The target was chemosensory protein 3 from Neoptera: MKTFILICLSALVMVSSADKLDDLLNTDMEKLLADDAVRKQVVGCMTDELPCGDYQAYKDMLPDLIATNCGKCTPEQKKRYEEINKFVLEKYPNEYNAVVSKYRPKTE

The starting binder was this nanobody, numbered sequentially along its chain: EVQLVESGGGLVQPGGSLRLSCAASGFDMDVYSMSWVRQAPGKGLEWVATIRPLFSTIDYVDSVKGRFTISRDNAKKSLYLQMNSLRAEDTAVYYCARHSFSEHEIDYRGQGTLVTVSS

All structures and effects on binding described here were predicted by computation, not measured at the bench.

The first variant, p.Arg52Lys/p.Thr57Ser, came out ahead of the starting nanobody in the prediction. In the binder's CDR2 loop, Arg52 had formed a salt bridge with target Asp54, whereas Lys52 only grazed it. Neither side chain at binder position 57 made lasting contact. The contacts did not explain the gain, but both mutations were carried forward.

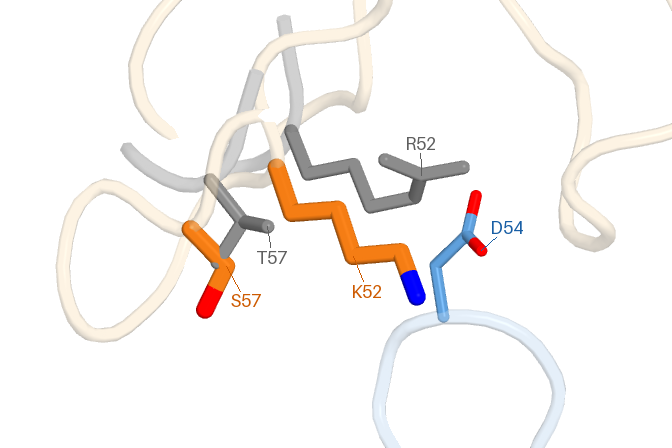
The p.Arg52Lys/p.Thr57Ser sites with target Asp54, showing old side chains in gray, new ones in orange and target residues in blue. Throughout, dashed lines are the polar contacts of just the one model drawn; a bond that most other predictions lack is treated as absent in the text.

With p.Val31Phe/p.His104Gly, the modelled interface improved, making this the best design so far. In CDR1, Phe31 kept valine's contacts with target Lys31 and Leu32 and its backbone hydrogen bond to target Tyr55, while the larger side chain also reached target Val38. Position 104 in CDR3 had no stable contact before or after. Elsewhere, binder Pro53 and Leu54 gained contacts with target Asp54 and Tyr55, respectively, and Leu54 left target Ala57. Target Lys31 lost its packing with binder Asp28 and its salt bridge with binder Asp30. Added hydrophobic contact may have outweighed these losses.

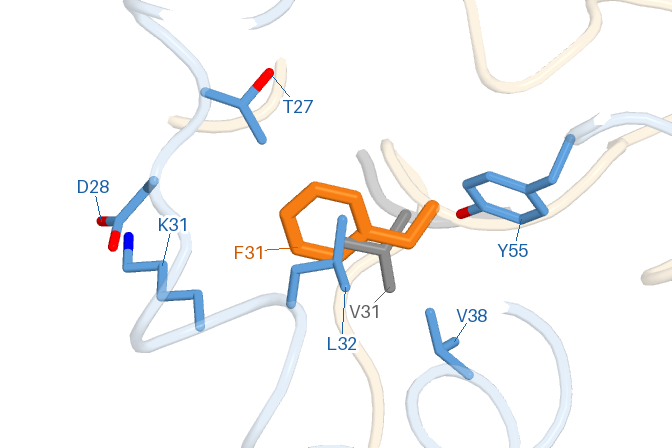
The p.Val31Phe site with target Lys31, Leu32, Val38 and Tyr55.

The pair p.Phe55Arg/p.Phe101Met was predicted to be strongly deleterious and was dropped. Binder Phe55 in CDR2 had rested against target Lys20, Asp23 and Ala57, and Phe101 in CDR3 against target Ala37, Val38 and Gln41. The variant could not be placed reliably on the target. Losing aromatic packing was a plausible cause, though either substitution could have been responsible.

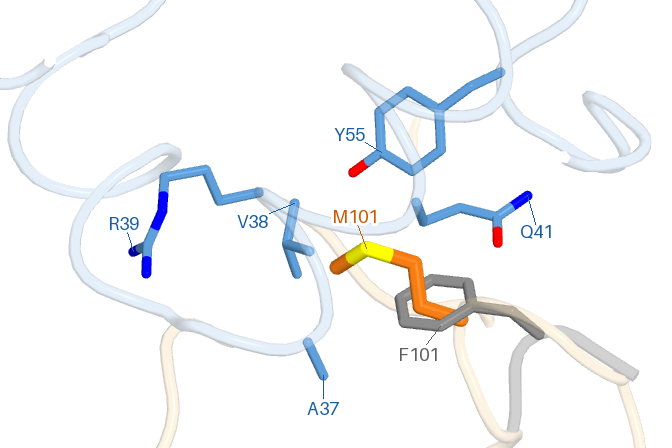
The p.Phe101Met site, with the variant laid onto the earlier design's pose, beside target Ala37, Val38, Gln41 and Tyr55.

The modelled interaction got weaker with p.Asp28Asn/p.Phe55Lys, which was not kept. In CDR1, Asn28 only brushed target Lys31, as the aspartate had. Binder Lys55, however, held none of phenylalanine's contacts with target Lys20, Asp23 and Ala57. This suggested that a flexible, charged chain was a poor substitute for the ring, although the mutations were not tested separately.

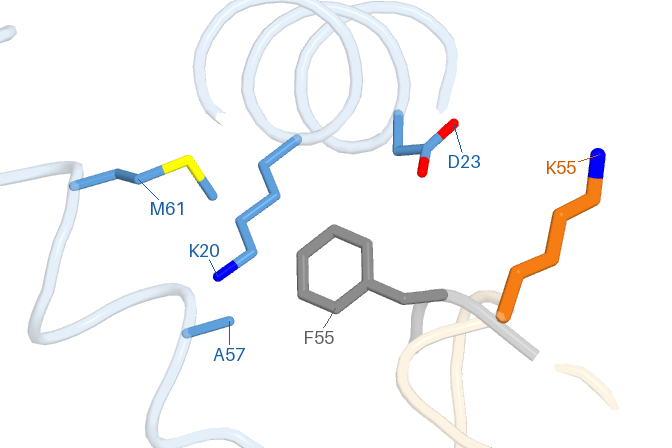
The p.Phe55Lys site with target Lys20, Asp23, Ala57 and Met61.

The single CDR2 mutation p.Leu54Pro was predicted to be beneficial and was retained. Proline preserved leucine's packing against target Tyr55 and Tyr58 and added Ala57. Its binder neighbour Phe55 also gained contacts, with target Leu24, Tyr58 and Met61. Because proline restricts the backbone, consecutive prolines at binder positions 53 and 54 may have shaped the loop so that Phe55 settled further into this hydrophobic patch.

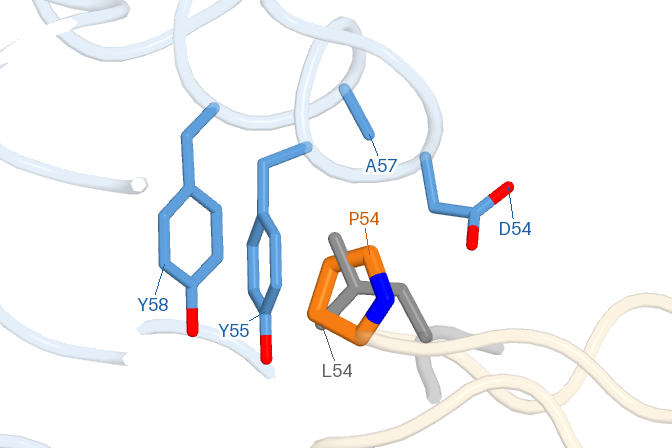
The p.Leu54Pro site with target Asp54, Tyr55, Ala57 and Tyr58.

The reversion p.Phe31Val came out behind the best design so far in the prediction, so binder Phe31 stayed. Valine kept the backbone hydrogen bond but no longer reached target Val38. Binder Asp28 and Asp30 regained their contacts with target Lys31, and binder Ser33 packed against target Asp54. Meanwhile, binder Pro53, Pro54 and Phe55 lost contact with target Asp54, Tyr55 and Tyr58, respectively. By isolating position 31, this variant suggested that the ring and the packing it supported were worth more than the restored Asp30 salt bridge.

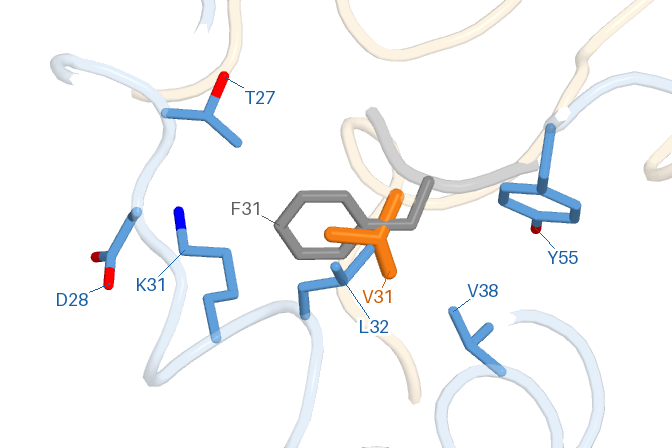
The p.Phe31Val site with target Lys31, Leu32, Val38 and Tyr55.

With p.Phe55Tyr/p.Phe101Gly, the modelled interface deteriorated sharply, and the variant was discarded. Binder Phe55 had lain against target Asp23, Leu24, Ala57, Tyr58 and Met61, and binder Phe101 against target Ala37, Val38 and Gln41. No dependable arrangement of the complex emerged afterwards. Tyrosine added a polar hydroxyl and glycine removed a whole side chain, but their effects could not be separated.

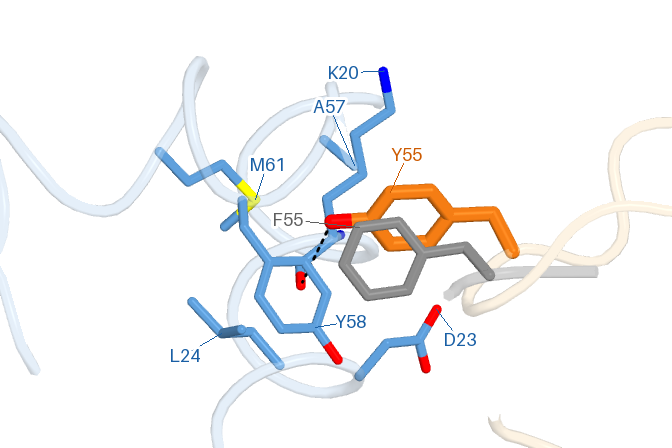
The p.Phe55Tyr site with target Asp23, Leu24, Ala57, Tyr58 and Met61.

Variant p.Pro54Leu/p.Phe101Gly fell far behind in the prediction and was set aside. Binder Leu54 retained only target Tyr58 among proline's partners, and binder Phe55 lost its own contact with that tyrosine. Gly101 made a backbone-to-backbone hydrogen bond with target Asp54 but gave up the packing against target Ala37, Val38 and Gln41. The new bond apparently could not offset poorer packing in both loops.

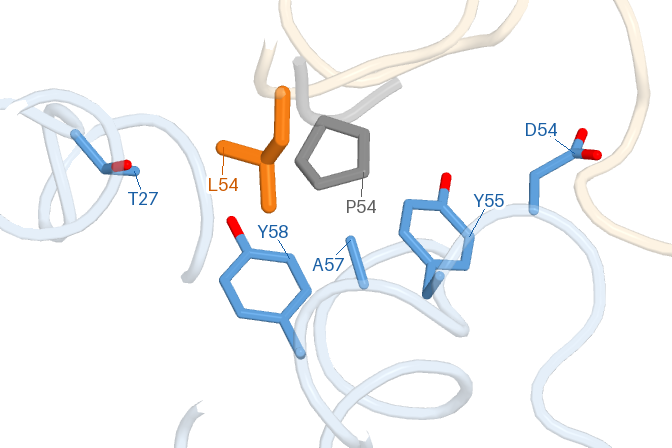
The p.Pro54Leu site with target Asp54, Tyr55, Ala57 and Tyr58.

Introducing p.Tyr32Phe/p.Phe101Val weakened the modelled interaction, and neither mutation was kept. In CDR1, Phe32 still lay against target Asp35 and Val38 but, lacking tyrosine's hydroxyl, lost the hydrogen bond to Asp35. Binder Val101 still touched target Ala37, Val38 and Gln41. The cost could have come from the missing bond, valine's smaller hydrophobic surface, or both.

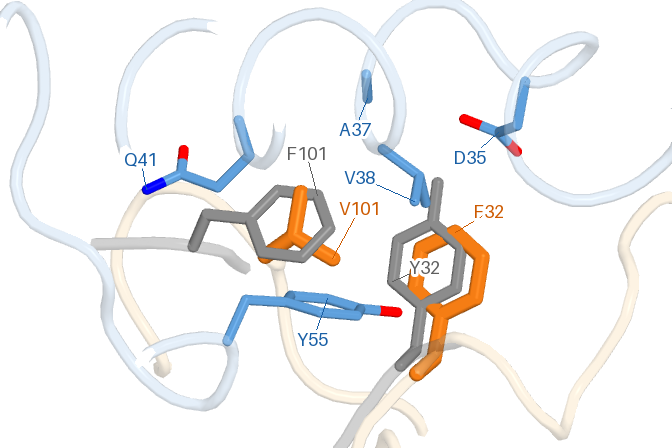
The p.Tyr32Phe/p.Phe101Val sites with target Asp35, Ala37, Val38 and Gln41.

On its own, p.Lys52Glu was predicted to be highly deleterious. Binder Lys52 had by now been resting against target Asp54. Glutamate did so too, but brought one negative charge close to another. Repulsion was the likely explanation, consistent with both arginine and lysine having been tolerated here. The lysine remained.

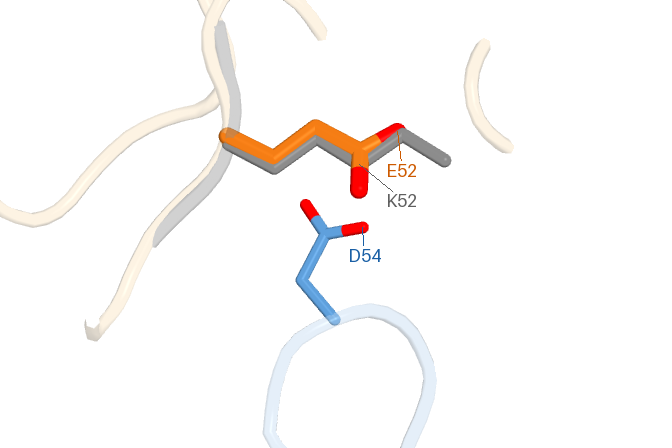
The p.Lys52Glu site with target Asp54.

The modelled interaction became much weaker with p.Pro54Leu/p.Phe101Tyr, leaving the best design so far unchanged. Binder Pro54 had contacted target Tyr55, Ala57 and Tyr58, while binder Phe101 had covered target Ala37, Val38 and Gln41. The variant's placement was too uncertain to assign new contacts. Leucine had already fared worse than proline, so the tyrosine's share was unclear from this pair.

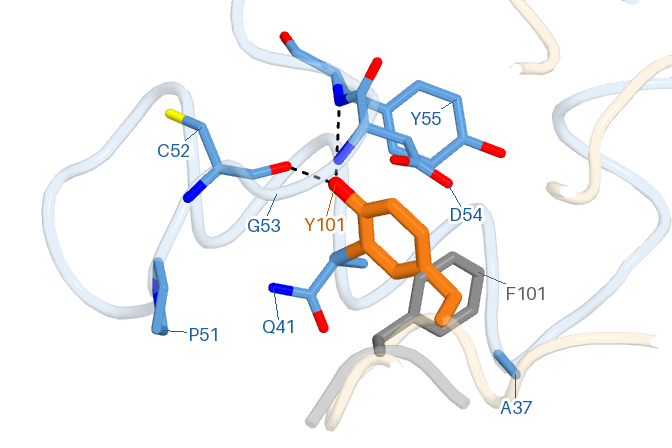
The p.Phe101Tyr site with target Ala37, Gln41, Asp54 and Tyr55.

The combination p.Ser33Ala/p.Ser56Gly/p.Ser102Glu came out ahead in the prediction and became the best design so far. In CDR1, Ser33 had hydrogen-bonded to target Asp54, which Ala33 scarcely reached. Binder positions 56 in CDR2 and 102 in CDR3 had no persistent target contact in either form. The contacts offered no explanation for the gain, but the serine's hydrogen bond was evidently dispensable in this setting.

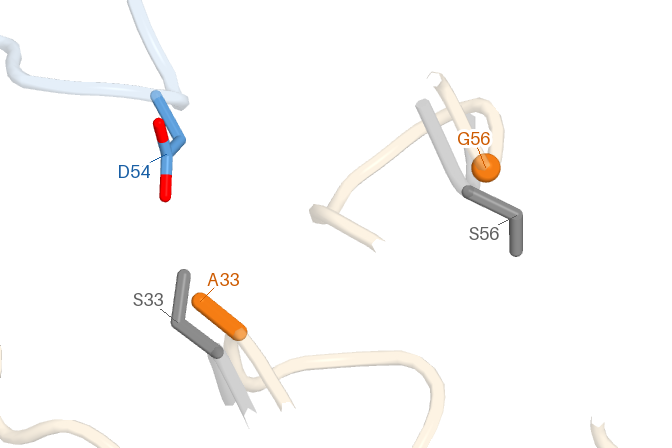
The p.Ser33Ala/p.Ser56Gly sites with target Asp54.

When p.Phe101Tyr was made alone, the modelled interface deteriorated severely. Binder Phe101 had nestled against target Ala37, Val38, Gln41 and Tyr55, whereas the tyrosine variant had no trustworthy placement. The only chemical difference was a hydroxyl, suggesting that this site lacked either room or a hydrogen-bonding partner for it. Phenylalanine was retained.

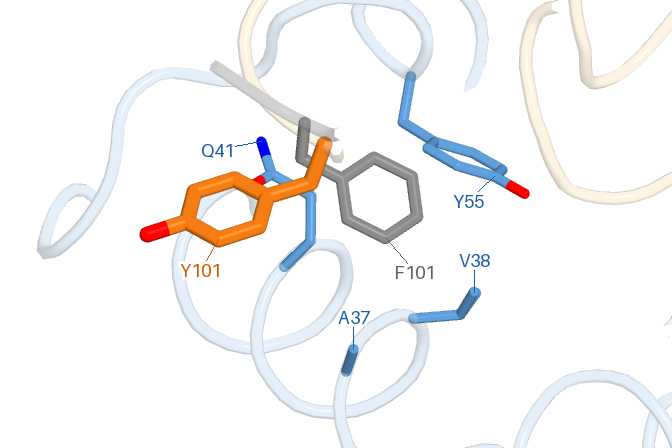
The p.Phe101Tyr site with target Ala37, Val38, Gln41 and Tyr55.

The mutation p.Phe55Ser made the modelled interaction far weaker and was rejected. Binder Phe55 had spanned target Lys20, Asp23, Leu24, Ala57, Tyr58 and Met61, but serine held no stable contact. Binder Pro54 also lost target Ala57, although binder Phe31 gained target Thr27. A small polar side chain probably could not cover the broad surface that the ring had occupied.

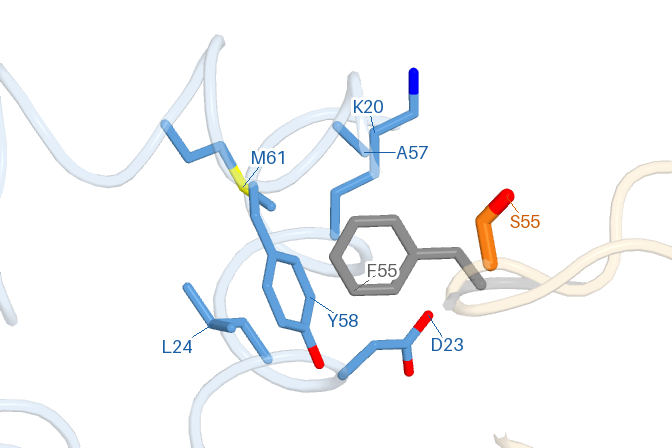
The p.Phe55Ser site with target Lys20, Asp23, Leu24, Ala57, Tyr58 and Met61.

In CDR1, p.Asp28Tyr/p.Phe31Trp/p.Ala33His was predicted to be strongly deleterious and was not carried forward. Binder Asp28 and Ala33 had only skimmed target Lys31 and Asp54, respectively, while binder Phe31 had packed against target Lys31, Leu32 and Val38. The new complex could not be modelled with confidence. Every substitution added bulk, so crowding was plausible, but no single mutation could be blamed.

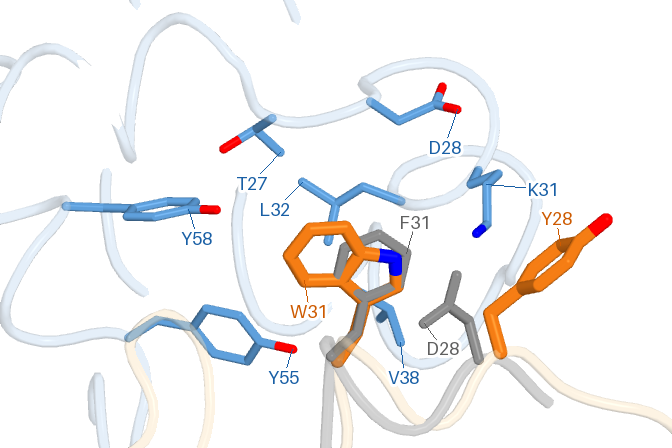
The p.Asp28Tyr/p.Phe31Trp sites with target Lys31, Leu32, Val38 and Tyr55.

Tried again on the updated best design so far, p.Pro54Leu/p.Phe101Tyr came out far behind in the prediction and was dropped. Binder Pro54 and Phe101 had both touched target Tyr55 alongside their other partners, and the variant again lacked a reliable placement. This agreed with the separate comparisons at each position.

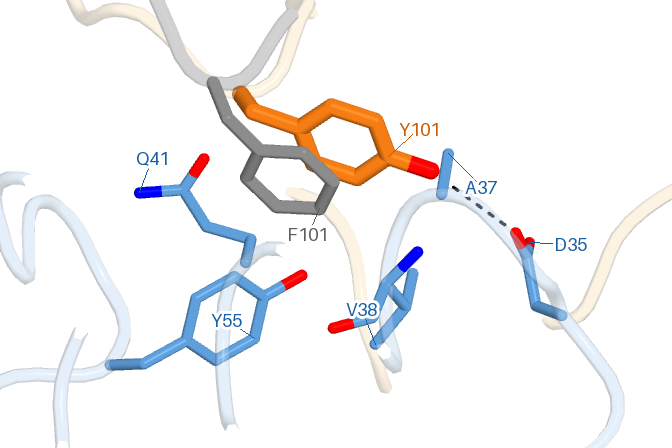
The p.Phe101Tyr site with target Asp35, Ala37, Val38, Gln41 and Tyr55.

The best design overall carried p.Val31Phe/p.Ser33Ala/p.Arg52Lys/p.Leu54Pro/p.Ser56Gly/p.Thr57Ser/p.Ser102Glu/p.His104Gly. It came out far ahead of the start in the prediction, with a confidently modelled interface.

Its sequence was: EVQLVESGGGLVQPGGSLRLSCAASGFDMDFYAMSWVRQAPGKGLEWVATIKPPFGSIDYVDSVKGRFTISRDNAKKSLYLQMNSLRAEDTAVYYCARHSFEEGEIDYRGQGTLVTVSS

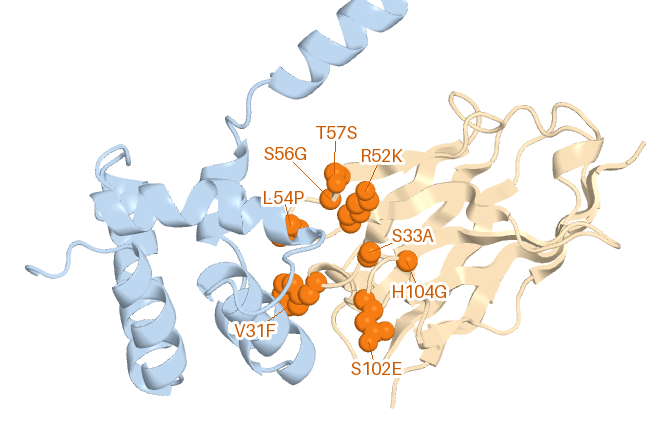
The whole final complex, with the target in pale blue, the binder in pale orange and side chains that differ from the start as orange spheres.

For this target, the predictions favored a binder that laid a phenylalanine from each CDR against largely helical surfaces: Phe31 on target Lys31, Leu32 and Val38; Phe55 on the patch around target Leu24, Ala57, Tyr58 and Met61; and Phe101 on target Ala37, Val38, Gln41 and Tyr55. They preferred proline to leucine at binder position 54, beside Pro53, and a positive lysine to a negative glutamate at position 52, facing target Asp54. Binder Tyr32 and its hydrogen bond to target Asp35 also seemed worth keeping, though that position was never changed alone.

The clearest things to avoid in the binder, according to the predictions, were a negative charge at 52, valine at 31, a small polar residue at 55 and an added hydroxyl at 101. Other replacements for Phe55 or Phe101, and further bulk in CDR1, were also disfavored, but were tested only in combinations.